Engineer: The target is a bacterial Rieske (2Fe-2S) protein, with this sequence: MSEFVAVAQADSVAEGEGRTVEVRGRRFALWRVEGAFHAIDDACPHRGGPLGAGVLQDGRVHCPLHGWAFDPRTGACLSNPERPVACYPTKVEDGVVWIDLQSSQNV

The starting binder is this nanobody: QWQLVESGGGLVQAGGSLRLSCTASGFTVSRATMGWYRQTAGNEREWVAFIFPSGILKYADSVKGRFTISRDNAKNTVYLQMNSLKPEDTAVYYCAAGSPSEPEPSWGQGTPVTVSS

This is the structural model for those sequences.
């Protein structure tokens, strides 16, 4: 069962930009990559660094604290494949970005 | 090993400005990701700003346009210039440092900031 919640205006996030968004007491990293939005849990599993404050390099989000790299499309961690983050489906409707909180994926 | 000492906190009226300092020892601030977090009572620390070794700056949405993070490599010090302060900015502010070569992030002791209405 899908449960989409609105999290941002689409035009507030530039290509290659990320931000931390908070919905219902939970924090997510929202990234715009190649025109599409991707949502993953904000807390890096290493030491909790905020992935929404990270840097996008070669299609990967790097945690600001220790540079662990994540694929924002899937939540996969390239630095430690045993420690992915959840990822969430997104959509854009009427200029608004939505995250589906019920359909999270883990590896 | 890595040590961070914050200073510059205090009491300020809403609309005012304050500059926080974080002096590092045991490492060079330009080779680490340096950041500021803040914490209010009963809540988790939240990030405020980061400066990366590359010079890239990141700000939380709640402080964009009002706060500026910077560093002075000669003094091995990172600053947070806080302008247009609001009562909601009241918190203990912590300096943080991380790099791939260190397994734990380093934290300062915190410097309290109170913004009165």

Where do they meet?

Analyst: Every structure here is modelled, and every verdict on binding is a prediction drawn from it, not a measurement. Numbering runs sequentially along each chain, with no antibody scheme.

The binder's W47 in the framework, T33 in CDR1, and F50, F52, I56 and K58 in CDR2 cover a patch formed by target T20, P50, A53, G54, V55, P64 and L65. CDR3 lies against target R47, L65 and H66. Framework E46 and D61 form salt bridges with target R27 and R19, respectively.

Engineer: What does the binder swap T33S do?

Analyst: T33 rests against target P64 and hydrogen-bonds to its backbone. With serine, predicted binding is reduced, so the starting design remains the incumbent, the best so far. The mutant has no reliable placement, but serine keeps the hydroxyl and lacks the methyl, which suggests that the methyl's packing matters.

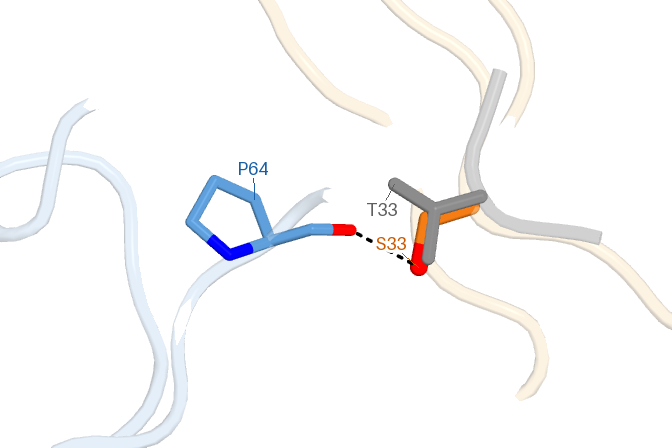
T33S beside target P64, with the old side chain gray, the new one orange and target residues blue. In every panel, a dashed line is a polar contact in that particular model; some don't hold up in repeat predictions, and the text doesn't count them.

Engineer: And S30G/S99D?

Analyst: Binder S30 has no consistent target contact, while S99 shares a backbone-to-backbone hydrogen bond with target L65. This mutant comes out far behind in the prediction, and its position is uncertain. A looser CDR1 or a new charge near the leucine could be responsible, but the pair does not separate them.

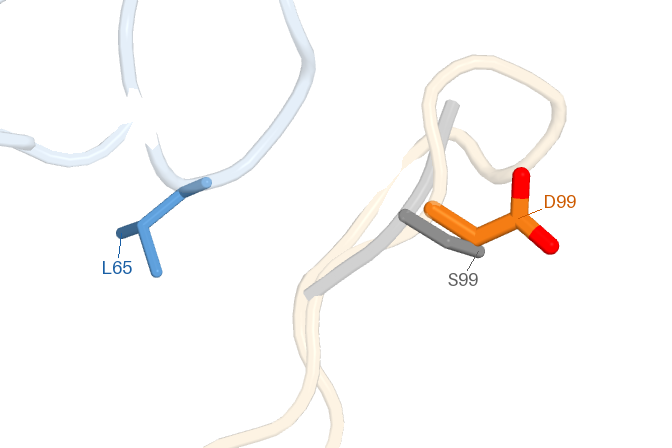
S99D shown with target L65.

Engineer: What about F52L/K58T in CDR2?

Analyst: F52 lies against target G54, V55 and P64, and K58 hydrogen-bonds to the backbone of G54. The modelled interaction gets much weaker, leaving no trustworthy contacts to inspect. An aromatic ring and a long hydrogen-bond donor go together, so either loss may contribute.

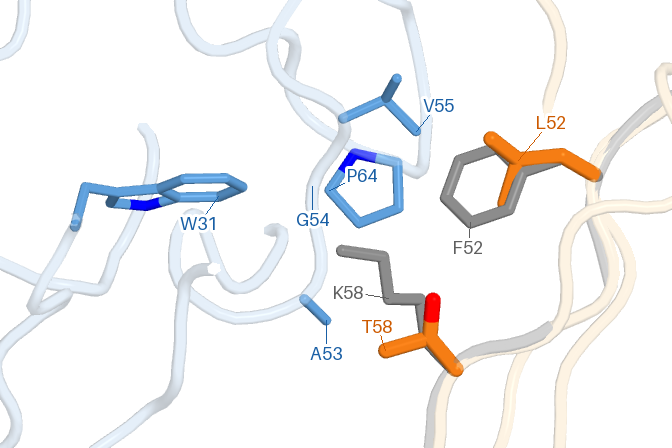
F52L/K58T laid onto the incumbent's pose, with target W31, A53, G54, V55 and P64.

Engineer: How does T33I fare?

Analyst: It replaces the threonine that touches and hydrogen-bonds to target P64. The result is a far poorer predicted binder, with no settled arrangement on the target. Isoleucine keeps the branching but adds bulk and drops the hydroxyl, so I infer that size, polarity or both matter here.

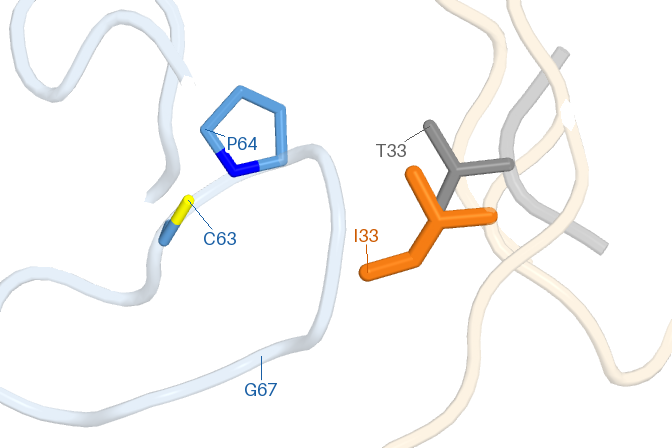
T33I with target C63, P64 and G67.

Engineer: And F52L by itself?

Analyst: That removes the ring lying on target G54, V55 and P64. The mutant comes out behind in the prediction. Its contacts are unresolved, but a branched leucine probably covers this surface less well than a flat ring. The loss is smaller than with F52L/K58T, which suggests that K58T has a cost of its own.

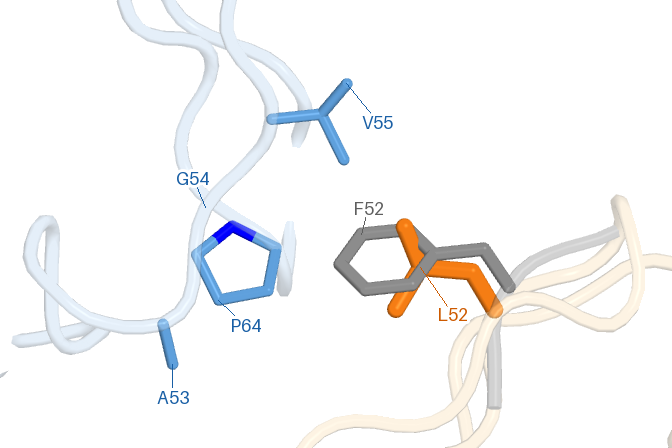
F52L with target A53, G54, V55 and P64.

Engineer: What happens with E104Y in CDR3?

Analyst: E104 leans on target R47 and forms a salt bridge with it. Predicted binding is essentially unchanged, and the incumbent stays. Y104 still touches R47 without the salt bridge, while binder P105 loses contact with target H66. A ring against arginine may make up for the missing charge pair.

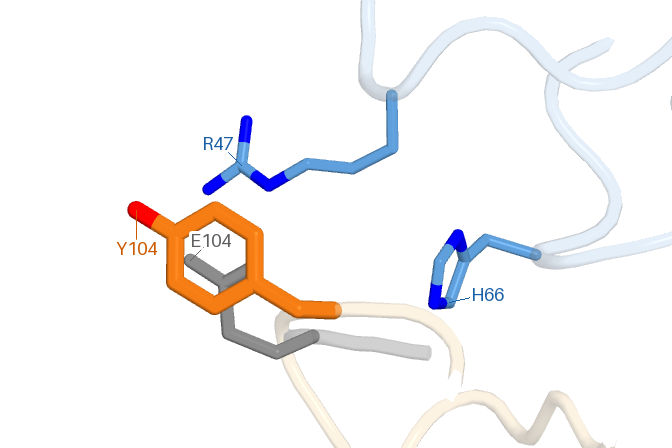
E104Y beside target R47 and H66.

Engineer: How about F52W?

Analyst: This again replaces the phenylalanine over target G54, V55 and P64. Predicted binding is improved, and the mutant becomes the incumbent. W52 keeps those contacts, reaches target H62 and C63, and hydrogen-bonds to the backbone of target A53. Binder K58 now touches A53 too, while P105 loses target H66. The likely advantage is that tryptophan keeps a flat face and adds an NH donor.

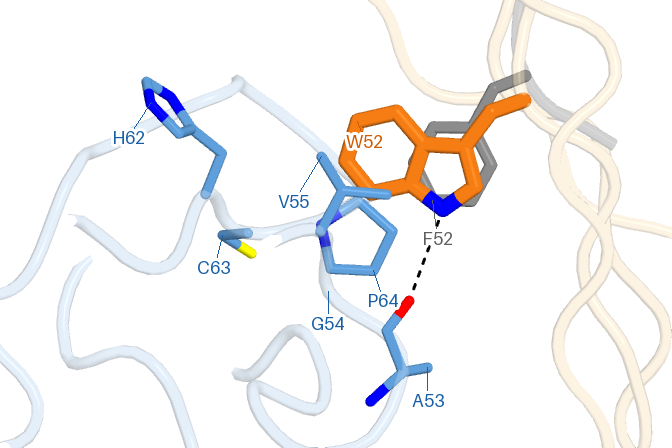
F52W among target A53, G54, V55, H62, C63 and P64.

Engineer: From there, what does W52F/S99D do?

Analyst: W52 has the packing and the bond to target A53 just described, and S99 pairs with the backbone of target L65. The modelled interaction gets much weaker, and no dependable pose emerges. This mutant amounts to the starting design plus S99D. Its drop exceeds what F52W gains, which suggests that the aspartate also hurts, perhaps by bringing charge to a nonpolar spot.

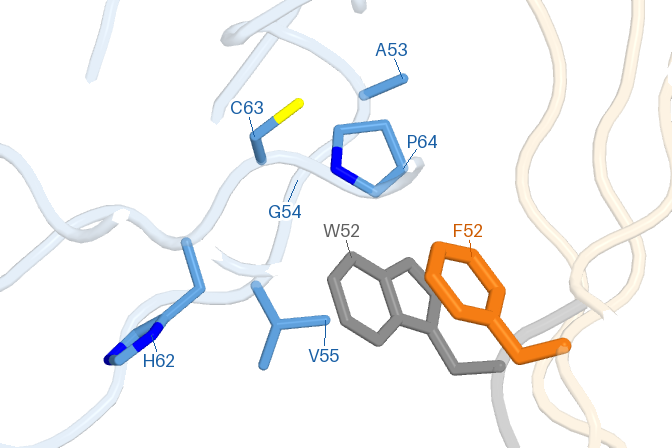
W52F among target A53, G54, V55, H62, C63 and P64.

Engineer: And I56V?

Analyst: Binder I56 touches target V55. The mutant comes out about level in the prediction, so isoleucine stays. Valine reaches the same partner, implying that the extra carbon adds little.

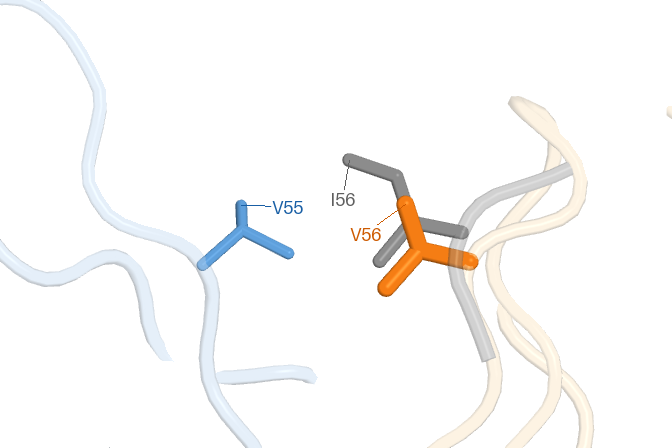
I56V next to target V55.

Engineer: What about P103G/E104D?

Analyst: Both binder residues engage target R47, P103 through a backbone hydrogen bond and E104 through packing and a salt bridge. The pair comes out ahead in the prediction and joins W52 in the incumbent. G103 makes a backbone hydrogen bond to target H66, and D104 keeps the salt bridge. Binder E102 trades its backbone bond to H66 for a hydrogen bond to target H46. A more flexible backbone and a shorter acid may let the loop reseat, though neither swap can be credited alone.

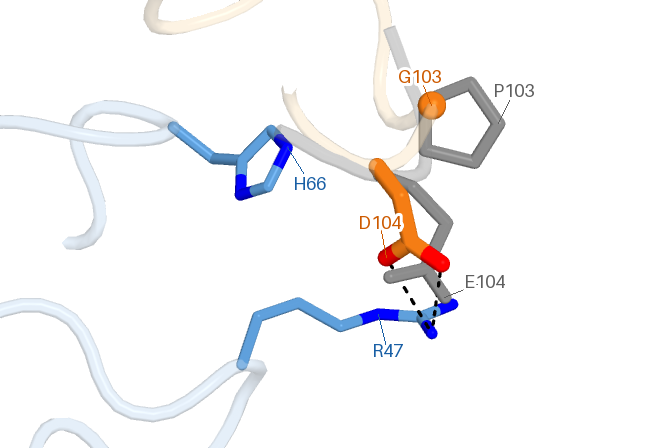
P103G/E104D with target R47 and H66.

Engineer: What does D104N do?

Analyst: It neutralizes the aspartate paired with target R47. Predicted binding stays about the same, and D104 is retained. N104 hydrogen-bonds to R47, and binder E46 regains a salt bridge with target R27. As with tyrosine, contact with R47 seems sufficient without a negative charge.

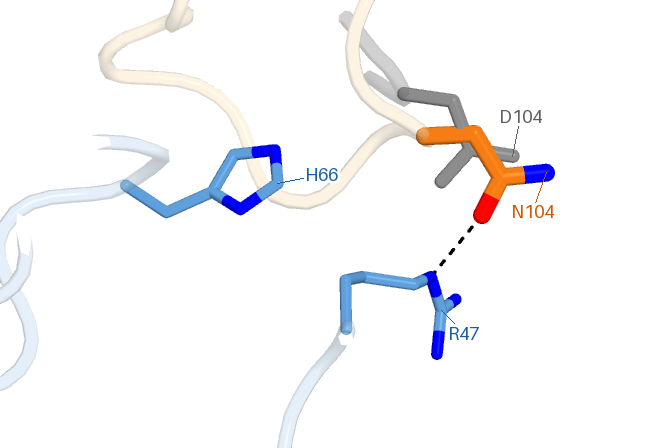
D104N beside target R47 and H66.

Engineer: And P105L?

Analyst: In the incumbent, P105 sits against target L65. Leucine makes a poorer predicted binder. It touches both L65 and target H66, but binder E102 loses its hydrogen bond to target H46. Proline's rigidity may support the loop's shape in a way that extra packing cannot replace.

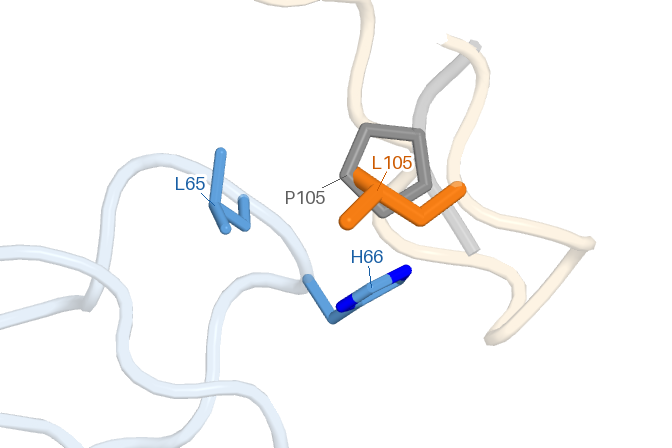
P105L with target L65 and H66.

Engineer: How does T33F turn out?

Analyst: Here T33 rests on target P64, without the hydrogen bond seen earlier. Predicted binding is sharply reduced, and the mutant cannot be placed with confidence. A phenyl ring is probably too large for the space beside that proline.

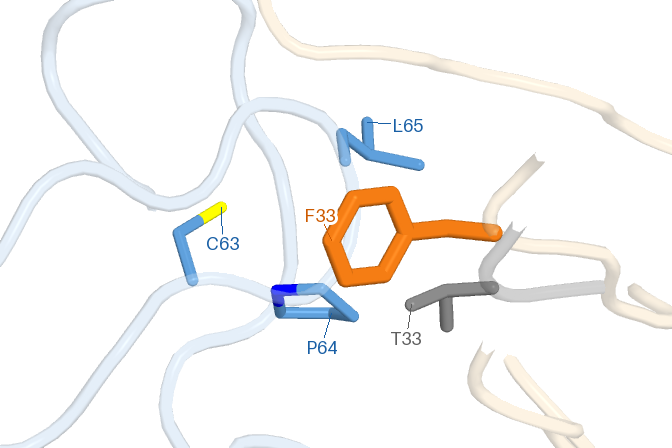
T33F with target C63, P64 and L65.

Engineer: What about K58L?

Analyst: Binder K58 lies along target A53 and hydrogen-bonds to the backbone of G54. The mutant falls far behind in the prediction, with its contacts undetermined. Leucine has no side-chain donor, and the threonine in the earlier pair is much shorter than lysine, so both reach and hydrogen bonding plausibly matter.

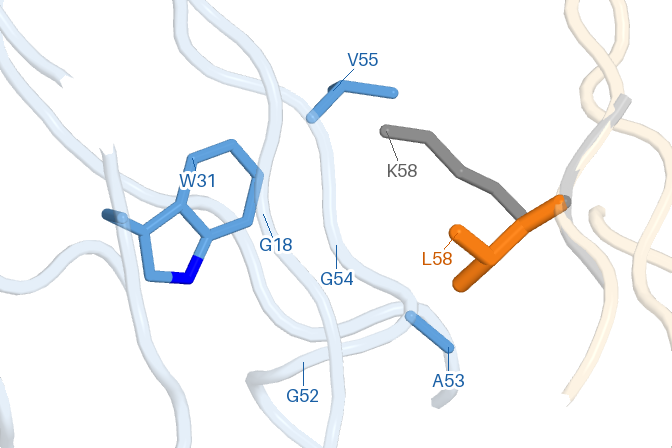
K58L laid onto the incumbent's pose, with target G18, W31, G52, A53, G54 and V55.

Engineer: And W52Y?

Analyst: W52 covers target G54, V55, H62, C63 and P64 and bonds to the backbone of A53. With tyrosine, the modelled interaction gets stronger, making this the incumbent. Y52 keeps the A53 hydrogen bond but packs only against V55 and P64. The contacts do not explain its edge over tryptophan, although both fit a preference for an aromatic ring bearing a donor.

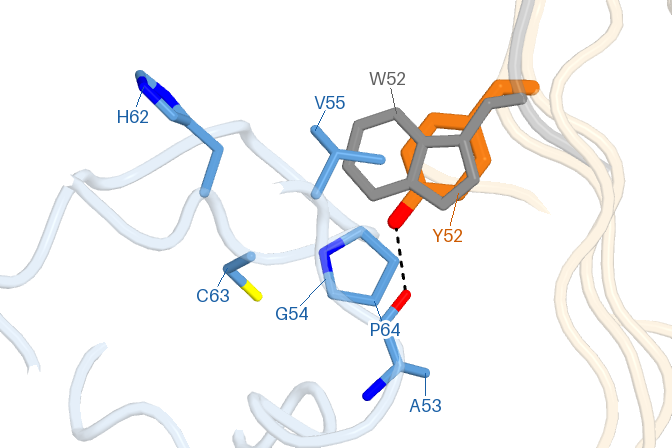
W52Y among target A53, G54, V55, H62, C63 and P64.

Engineer: What does F50V do?

Analyst: Binder F50 sits on target P50, A53 and P64. Valine gives a much poorer predicted binder, with no clear docking position. It is presumably too short to span these nonpolar residues as the ring does.

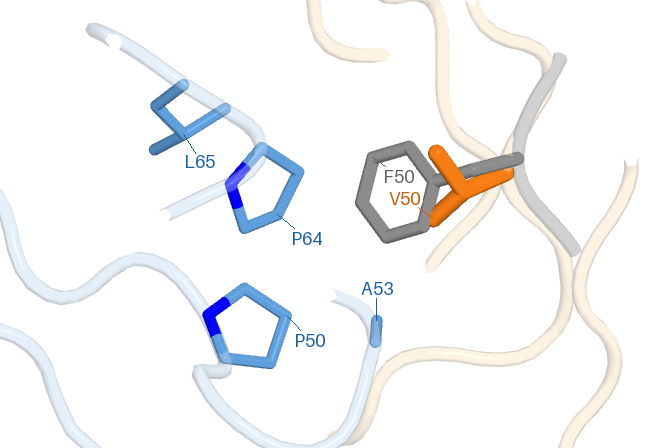
F50V with target P50, A53, P64 and L65.

Engineer: And T33F with Y52 in place?

Analyst: In this incumbent, T33 both touches target P64 and hydrogen-bonds to its backbone. The mutant comes out far behind in the prediction, again without a credible pose. The smaller ring at binder position 52 apparently does not make room for phenylalanine, which also lacks the hydroxyl.

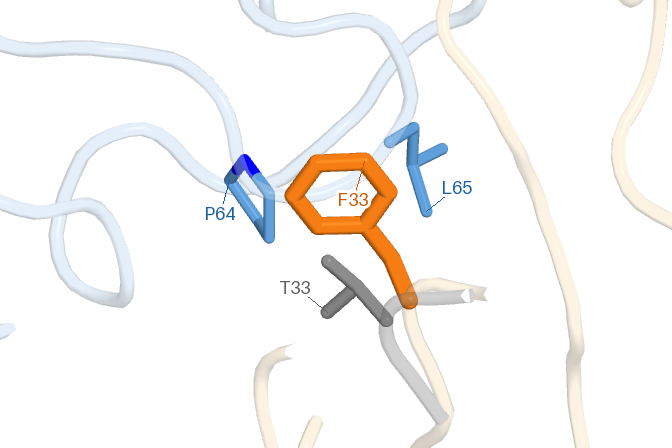
T33F laid onto the incumbent's pose, with target P64 and L65.

Engineer: Which design is best overall?

Analyst: The one carrying F52Y/P103G/E104D, a far better predicted binder than the start, with a confidently modelled interface. Its sequence is: QWQLVESGGGLVQAGGSLRLSCTASGFTVSRATMGWYRQTAGNEREWVAFIYPSGILKYADSVKGRFTISRDNAKNTVYLQMNSLKPEDTAVYYCAAGSPSEGDPSWGQGTPVTVSS

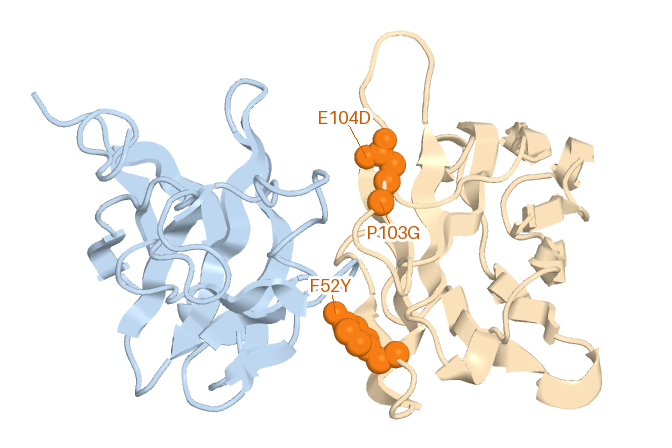
The whole final complex, with the target pale blue, the binder pale orange and side chains that differ from the start as orange spheres.

Engineer: So what does this target want from a binder?

Analyst: The predictions favor aromatic cover for the patch around target P50, A53, V55 and P64, together with hydrogen bonds to its exposed backbone. On the binder, that means phenylalanine at 50, a ring with a donor at 52, preferably tyrosine, a small polar threonine at 33 and a long lysine at 58. Either isoleucine or valine serves at 56. Binder W47 and D61 also hold contacts, including target T20 and R19 respectively, though no swap tests them.

In CDR3, the predictions favor G103 with D104, and proline at 105, in a loop that meets target H46, R47, L65 and H66. Every residue tried at 104 reaches R47, and the charge appears optional.

They disfavor shrinking or enlarging binder T33, replacing the rings at 50 or 52 with aliphatic side chains, and putting leucine at 58 or 105. Aspartate at 99 is probably best avoided too.